# Exploring a minibinder against an M67 family peptidase

The starting design is a 74-residue minibinder that rests two helices against its target, an M67 family peptidase from an Anaerolineae bacterium.

Target: MRSSRGIAVLIAEEKLEAIFEHARKAYPHECLGFLVGRFSGEGEVKDVRPARNLMEGTHDRYEMDPQDYLRLEEEIAGSGLEIVGFYHSHPDGQPCPSSFDLERAWEEYFYLIVSVRGGEEVEARLWRMERGGGGFREEEMNVGQS

Starting design: MKSRELLRKILRAASNLDDDETAEFEVGDHTFEIRADGGELYVKDLNDPEASKEYSKQLDNIKRFYKIIRREKQ

Folding the sequences together gives this model.
Amino acid sequence: MRSSRGIAVLIAEEKLEAIFEHARKAYPHECLGFLVGRFSGEGEVKDVRPARNLMEGTHDRYEMDPQDYLRLEEEIAGSGLEIVGFYHSHPDGQPCPSSFDLERAWEEYFYLIVSVRGGEEVEARLWRMERGGGGFREEEMNVGQS
Amino acid sequence: MKSRELLRKILRAASNLDDDETAEFEVGDHTFEIRADGGELYVKDLNDPEASKEYSKQLDNIKRFYKIIRREKQ
């Protein structure tokens, strides 16, 4: 039986690689950043932007600087793009939401979580926080060639 | 009500809110009031006061963000 349960999100390979490089450079700390694109249709990530992690130095913890969010929103205003989500890394962890992630996530946004093992081995999975506190649902990524 | 619109509008309003000030903004057909007092942010949905319980996690996140914004401003 076929079902349309999630949104397949397009992301260019070079954008995903940029996220991986950020995660490697931040190791053993969590990195954080923004996904910029469009929610319409299948969803698309057009750009990625690193952000400061205000809780750098703690395992499985991150804190977005809300001023970074507001500055990026202003920068892309009128472009037809918006902030569609966030990415962060789990050094030596899993590419899956933690209880901390669940408590801090905003509904409807995409969350790309990157496992960085030993500072080199990367794996990413994409999630979306469901409305009404239903938790994260994994979404399919369609990684394109540039 | 869309969480993305709520996040965006609350953060913008909170970034411009000095202590002892109040601001209002609309999300969909709801009007929200935010008020700063003693470094704490108070948020009320003027069209559905009981809906605040449904937004408790988002409200906690916003209160945390307000404390960050306040520290960075002065």

On the binder's first helix, Leu7 and Leu11 lie against target Tyr69, while Arg4, Arg8 and Arg12 pair with target glutamates. The second helix covers target Trp106 and Pro66. All structures and outcomes here come from computation and have not been verified by measurement.

Each mutant carries two swaps in the binder and is compared with the parent sequence, meaning the best design so far.

## 1. Should M1W and E72S go into affinity maturation?

Prediction: Optional; binding seems unaffected. Binder Trp1 keeps the hydrogen bond to target Arg131, which uses the backbone and so needs no particular side chain. Ser72 removes a negative charge near target Asp65 but makes little contact itself. The parent sequence stays.

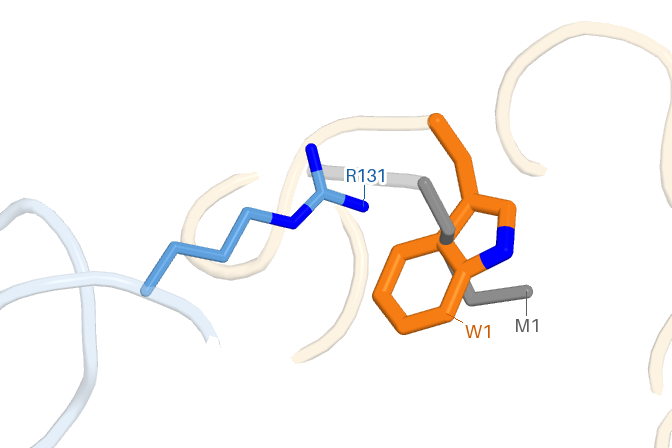
M1W beside target Arg131, with the old side chain gray, the new one orange and target residues blue. Only one of the repeated predictions is pictured each time, with dashes for its possible hydrogen bonds; the description keeps to bonds found in a majority of the models.

## 2. If we make S3A and N61G, do we lose affinity?

Prediction: No, affinity is kept. Like serine, binder Ala3 touches target Glu107 and forms a backbone hydrogen bond with Glu108. Gly61 nearly lets go of target Trp106, while binder Gln58 gains a possibly compensating bond to Glu107. Neither swap is adopted.

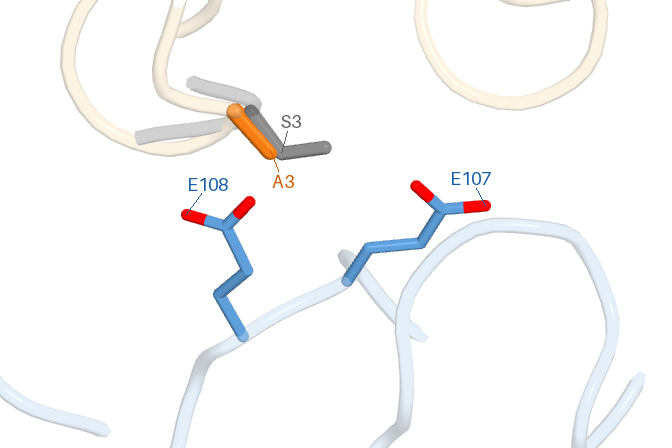
S3A with target Glu107 and Glu108.

## 3. Are I62V and F65Q tolerated without loss of affinity?

Prediction: Yes, with affinity about unchanged. The shorter binder Val62 no longer reaches target Trp106, though binder Leu11 now does. Gln65 stays on target Pro66 and trades contact with Met64 for a hydrogen bond to Glu63. Gains and losses may cancel, and the parent sequence stands.

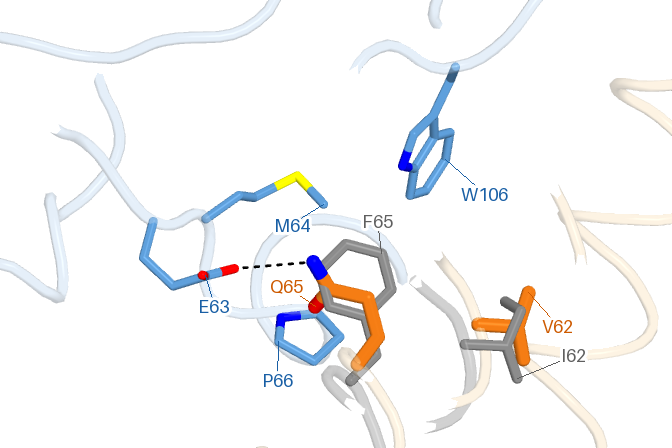
F65Q and I62V with target Glu63, Met64, Pro66 and Trp106.

## 4. Would the R12N, E72R mutant outcompete the parent sequence?

Prediction: No, plausibly it would lose. Binder Asn12 gives up the salt bridge to target Glu73. Arg72 gains one with target Asp65 but also approaches the positive Arg52, which may offset the benefit. Both swaps are dropped.

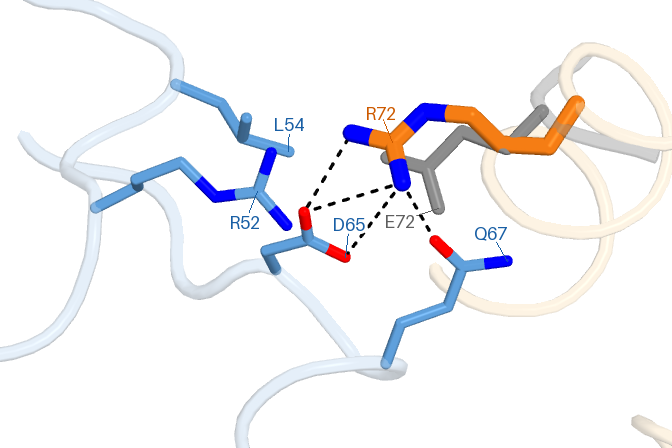
E72R among target Arg52, Leu54, Asp65 and Gln67.

## 5. Should L11F and R64H go into affinity maturation?

Prediction: No; they seem to undermine binding badly. Binder Phe11 touches the same target residues as leucine: Pro66, Tyr69 and Leu70. His64 replaces a salt bridge to target Glu63 with hydrogen bonds to Glu63 and Arg104. The binder's N-terminus loses its hold, perhaps because the bulky ring shifts the first helix, but the contacts hardly explain so large a drop.

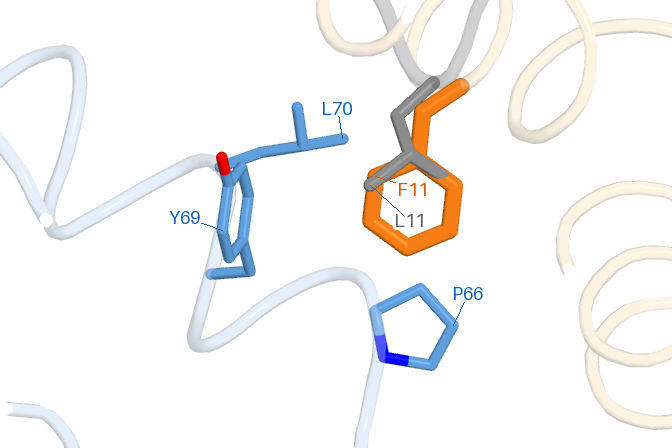
L11F against target Pro66, Tyr69 and Leu70.

## 6. If we make S3D and L7K, do we lose affinity?

Prediction: Yes, affinity falls. Binder Asp3 pairs with target Arg131 but sits near the negative Glu107 and Glu108. Lys7 brings charge into an aromatic patch and loses target Tyr109. Either mismatch could be responsible, and neither swap is kept.

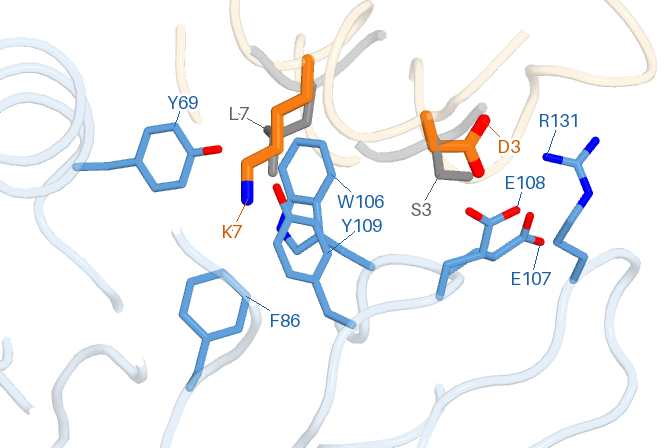
L7K and S3D with target Tyr69, Trp106, Glu107, Glu108, Tyr109 and Arg131.

## 7. Are R4G and R64H tolerated without loss of affinity?

Prediction: No, affinity is lost. Binder Gly4 has no side chain to cover target Phe39 or pair with Glu108, and glycine tends to weaken helices. His64 again forfeits the salt bridge to target Glu63. The parent sequence keeps both arginines.

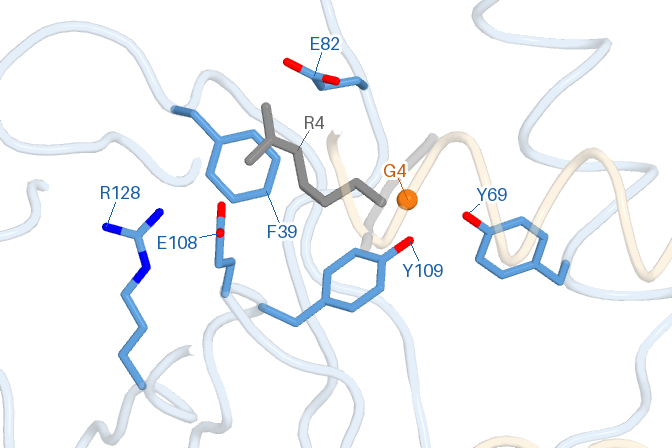
R4G with target Phe39, Glu108, Tyr109 and Arg128.

## 8. Would the F65W, E72Q mutant outcompete the parent sequence?

Prediction: Yes, plausibly it would. Binder Trp65 keeps target Met64 and Pro66, extends to Tyr69 and Trp106, and hydrogen-bonds to Glu63. Gln72 replaces repulsion from target Asp65 with a hydrogen bond. Fuller packing and better charge matching could both contribute. This mutant becomes the parent sequence.

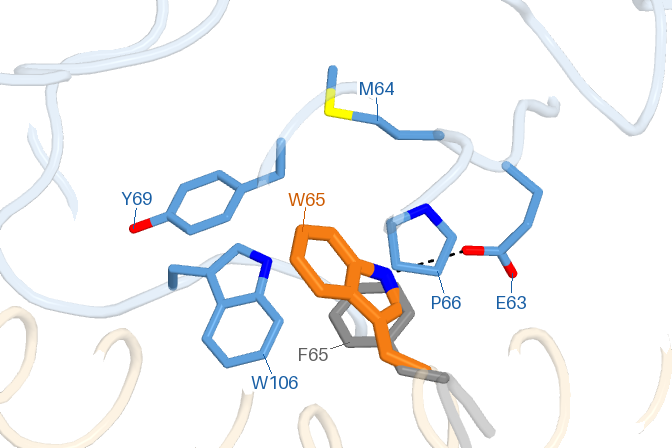
F65W among target Glu63, Met64, Pro66, Tyr69 and Trp106.

## 9. Should S3K and L11K go into affinity maturation?

Prediction: No; they seem to undermine binding. Binder Lys3 forms a salt bridge with target Glu107 but loses the backbone bond to Glu108. Lys11 hydrogen-bonds to target Tyr69 and leaves Leu70, while binder Leu7 slips off both target tyrosines. The new polar contacts apparently cannot repay these losses.

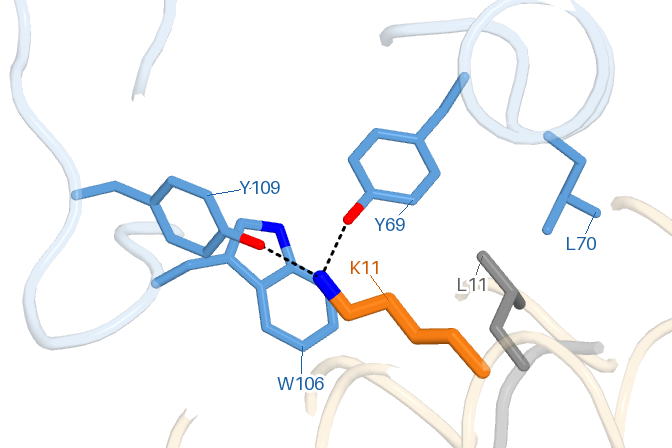
L11K with target Tyr69, Leu70, Trp106 and Tyr109.

## 10. If we make N61M and I69S, do we lose affinity?

Prediction: Yes, affinity falls sharply. Binder Met61 lies against target Arg104 and Trp106, giving up asparagine's hydrogen bonds to the target backbone. Small, polar Ser69 loses target Pro66, probably leaving a gap in the hydrophobic contact. The mutant is set aside.

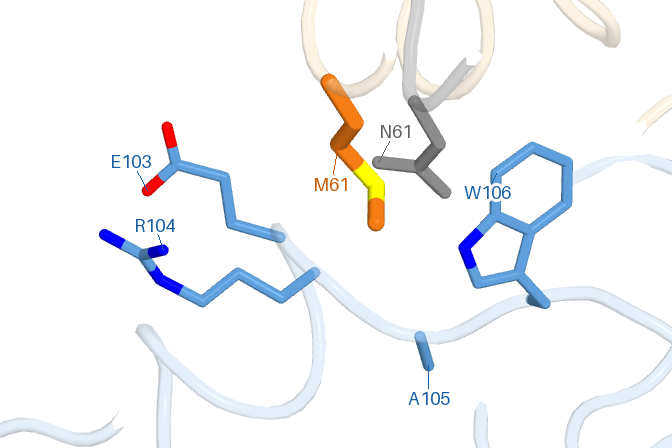
N61M beside target Glu103, Arg104, Ala105 and Trp106.

## 11. Are R4L and W65M tolerated without loss of affinity?

Prediction: No, affinity is lost. Binder Leu4 still covers target Phe39 and Tyr109 but cannot form arginine's salt bridge, which in this parent sequence is with Glu82. Met65 loses target Tyr69 and the bond to Glu63. Hydrophobic character alone seems insufficient for this pair, so neither swap stays.

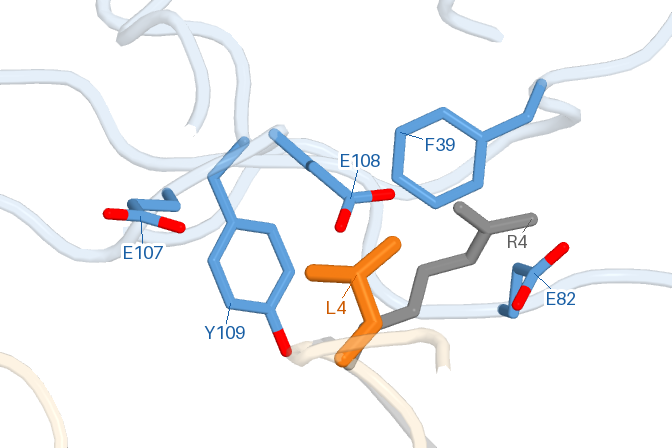
R4L with target Phe39, Glu82, Glu107, Glu108 and Tyr109.

## 12. Would the R8T, L11E mutant outcompete the parent sequence?

Prediction: No, plausibly it would lose by a wide margin. Binder Thr8 still touches target Glu73 and hydrogen-bonds to it, but Glu11 loses Tyr69. Removing a positive charge and adding a negative one probably suits this oily, acid-edged surface poorly. Both swaps are discarded.

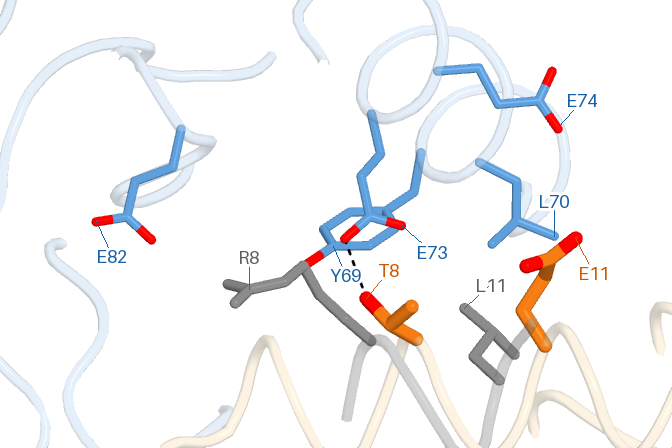
L11E and R8T with target Tyr69, Leu70, Glu73 and Glu74.

## 13. Should Q58K and I62L go into affinity maturation?

Prediction: No; they seem to weaken binding greatly. Binder Lys58 bonds to the target backbone at Ala105 instead of Glu107. Leu62 only grazes target Trp106, and binder Asn61 loses it too. Since Val62 lost that contact earlier without an overall penalty, a wider disturbance along this target loop is the likelier explanation.

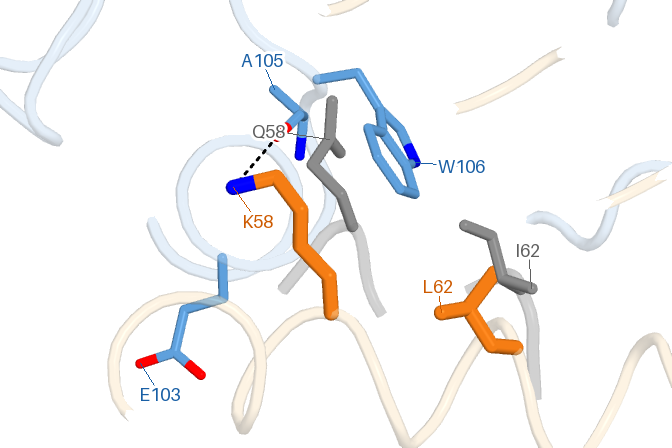
Q58K and I62L near target Glu103, Ala105 and Trp106, with the old binder laid onto the new pose.

## 14. If we make R64V and Q72F, do we lose affinity?

Prediction: Yes, affinity falls. Binder Val64 is short and uncharged, losing the salt bridge to target Glu63 and most contact with Arg104. Phe72 cannot hydrogen-bond to target Asp65 and finds no lasting partner. This edge appears to prefer polar side chains, and the parent sequence keeps them.

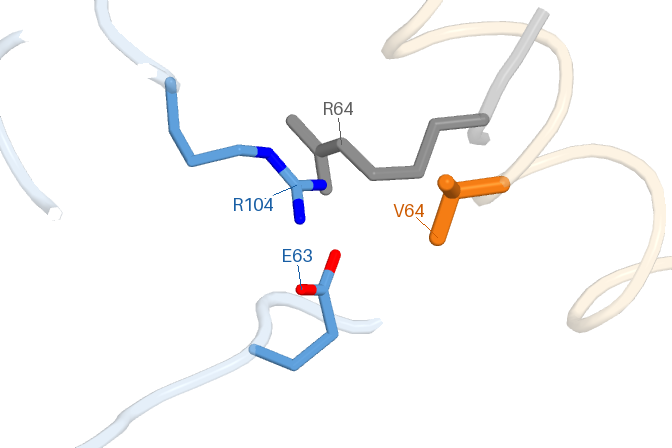
R64V with target Glu63 and Arg104.

## 15. Are R12I and Q72H tolerated without loss of affinity?

Prediction: No, affinity is lost. Binder Ile12 gives up both the salt bridge to target Glu73 and a hydrogen bond to the Leu70 backbone. His72 rests on target Gln67 instead of bonding to Asp65. The lost polar links may explain the decline, and neither swap goes forward.

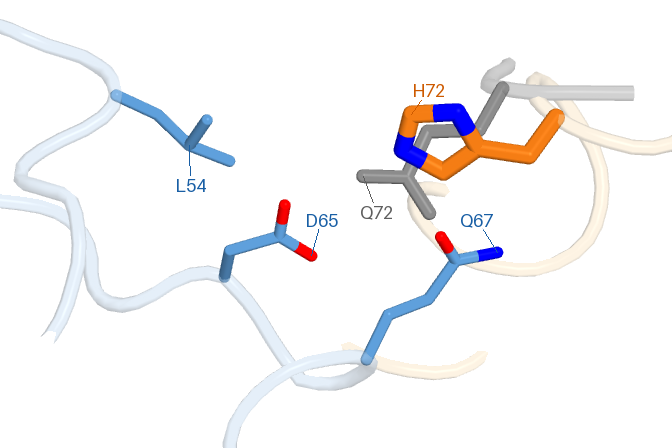
Q72H with target Leu54, Asp65 and Gln67.

## 16. Would the L7I, I62P mutant outcompete the parent sequence?

Prediction: No, plausibly it would lose heavily. Binder Ile7, branched nearer the backbone than leucine, keeps target Trp106 but loses Tyr69 and Tyr109. Pro62 makes no stable contact and may distort the second helix, where binder Lys57 also loses its partners. The parent sequence is unchanged.

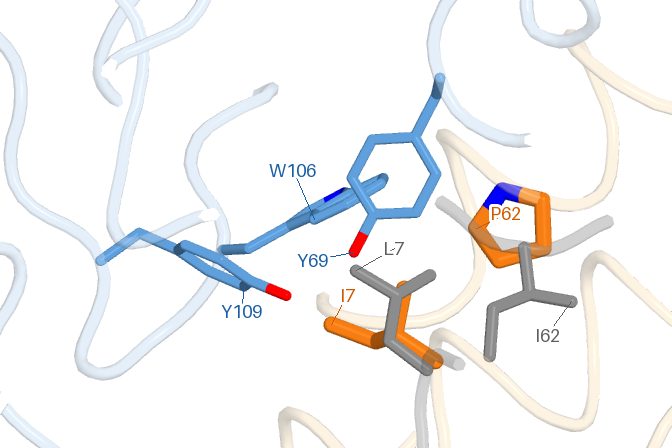
L7I and I62P with target Tyr69, Trp106 and Tyr109.

## 17. Should N61L and I69L go into affinity maturation?

Prediction: Yes; they seem to boost binding. Binder Leu61 gives up backbone hydrogen bonds and lies against target Arg104 and Trp106. Leu69 keeps target Pro66 and adds Gln67 and Leu70, although binder Trp65 loses its bond to Glu63. Met61 touched the same residues in a much poorer mutant, so position 69 may make the difference, but neither swap is tested alone. Both are carried forward.

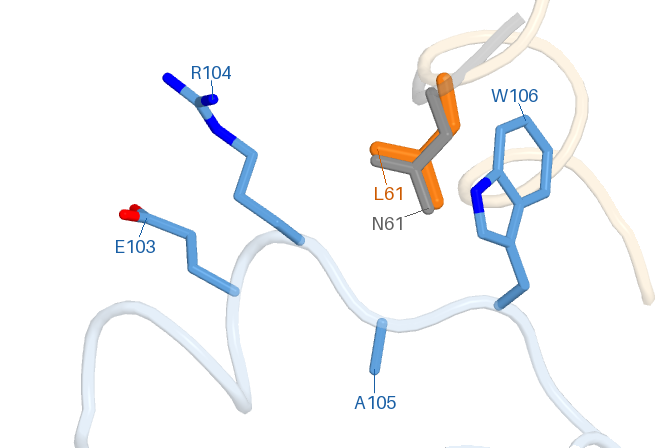
N61L beside target Glu103, Arg104, Ala105 and Trp106.

## What does this target want from a binder?

The best design combines N61L, F65W, I69L and E72Q. It is predicted to bind far better than the starting design, with a confidently modelled interface.

Final design: MKSRELLRKILRAASNLDDDETAEFEVGDHTFEIRADGGELYVKDLNDPEASKEYSKQLDLIKRWYKILRRQKQ

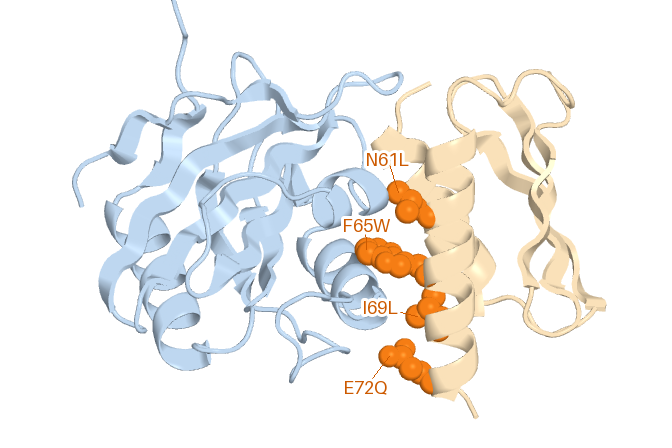
The final complex, with the target pale blue, the binder pale orange and side chains that differ from the start as orange spheres.

Because the swaps come in pairs, preferences at single positions are inferences. The predictions favor a well-fitted hydrophobic center over target Pro66, Tyr69, Leu70, Trp106 and Tyr109. The binder supplies it with leucines at 7, 11, 61 and 69, isoleucines at 62 and 68, and a broad tryptophan at 65.

Around that center, they favor binder arginines at 4, 8 and 12 facing target glutamates, Arg64 near target Glu63 and Arg104, and neutral glutamines at 58 and 72 bonding to the target's Glu107 backbone and Asp65. Binder position 1 appears permissive, and position 3 accepts small, uncharged residues.

The predictions argue against charge at binder positions 3, 7 and 11, reshaping Leu7 or Leu11, removing the arginines, a small polar residue at 69, and proline within the second helix.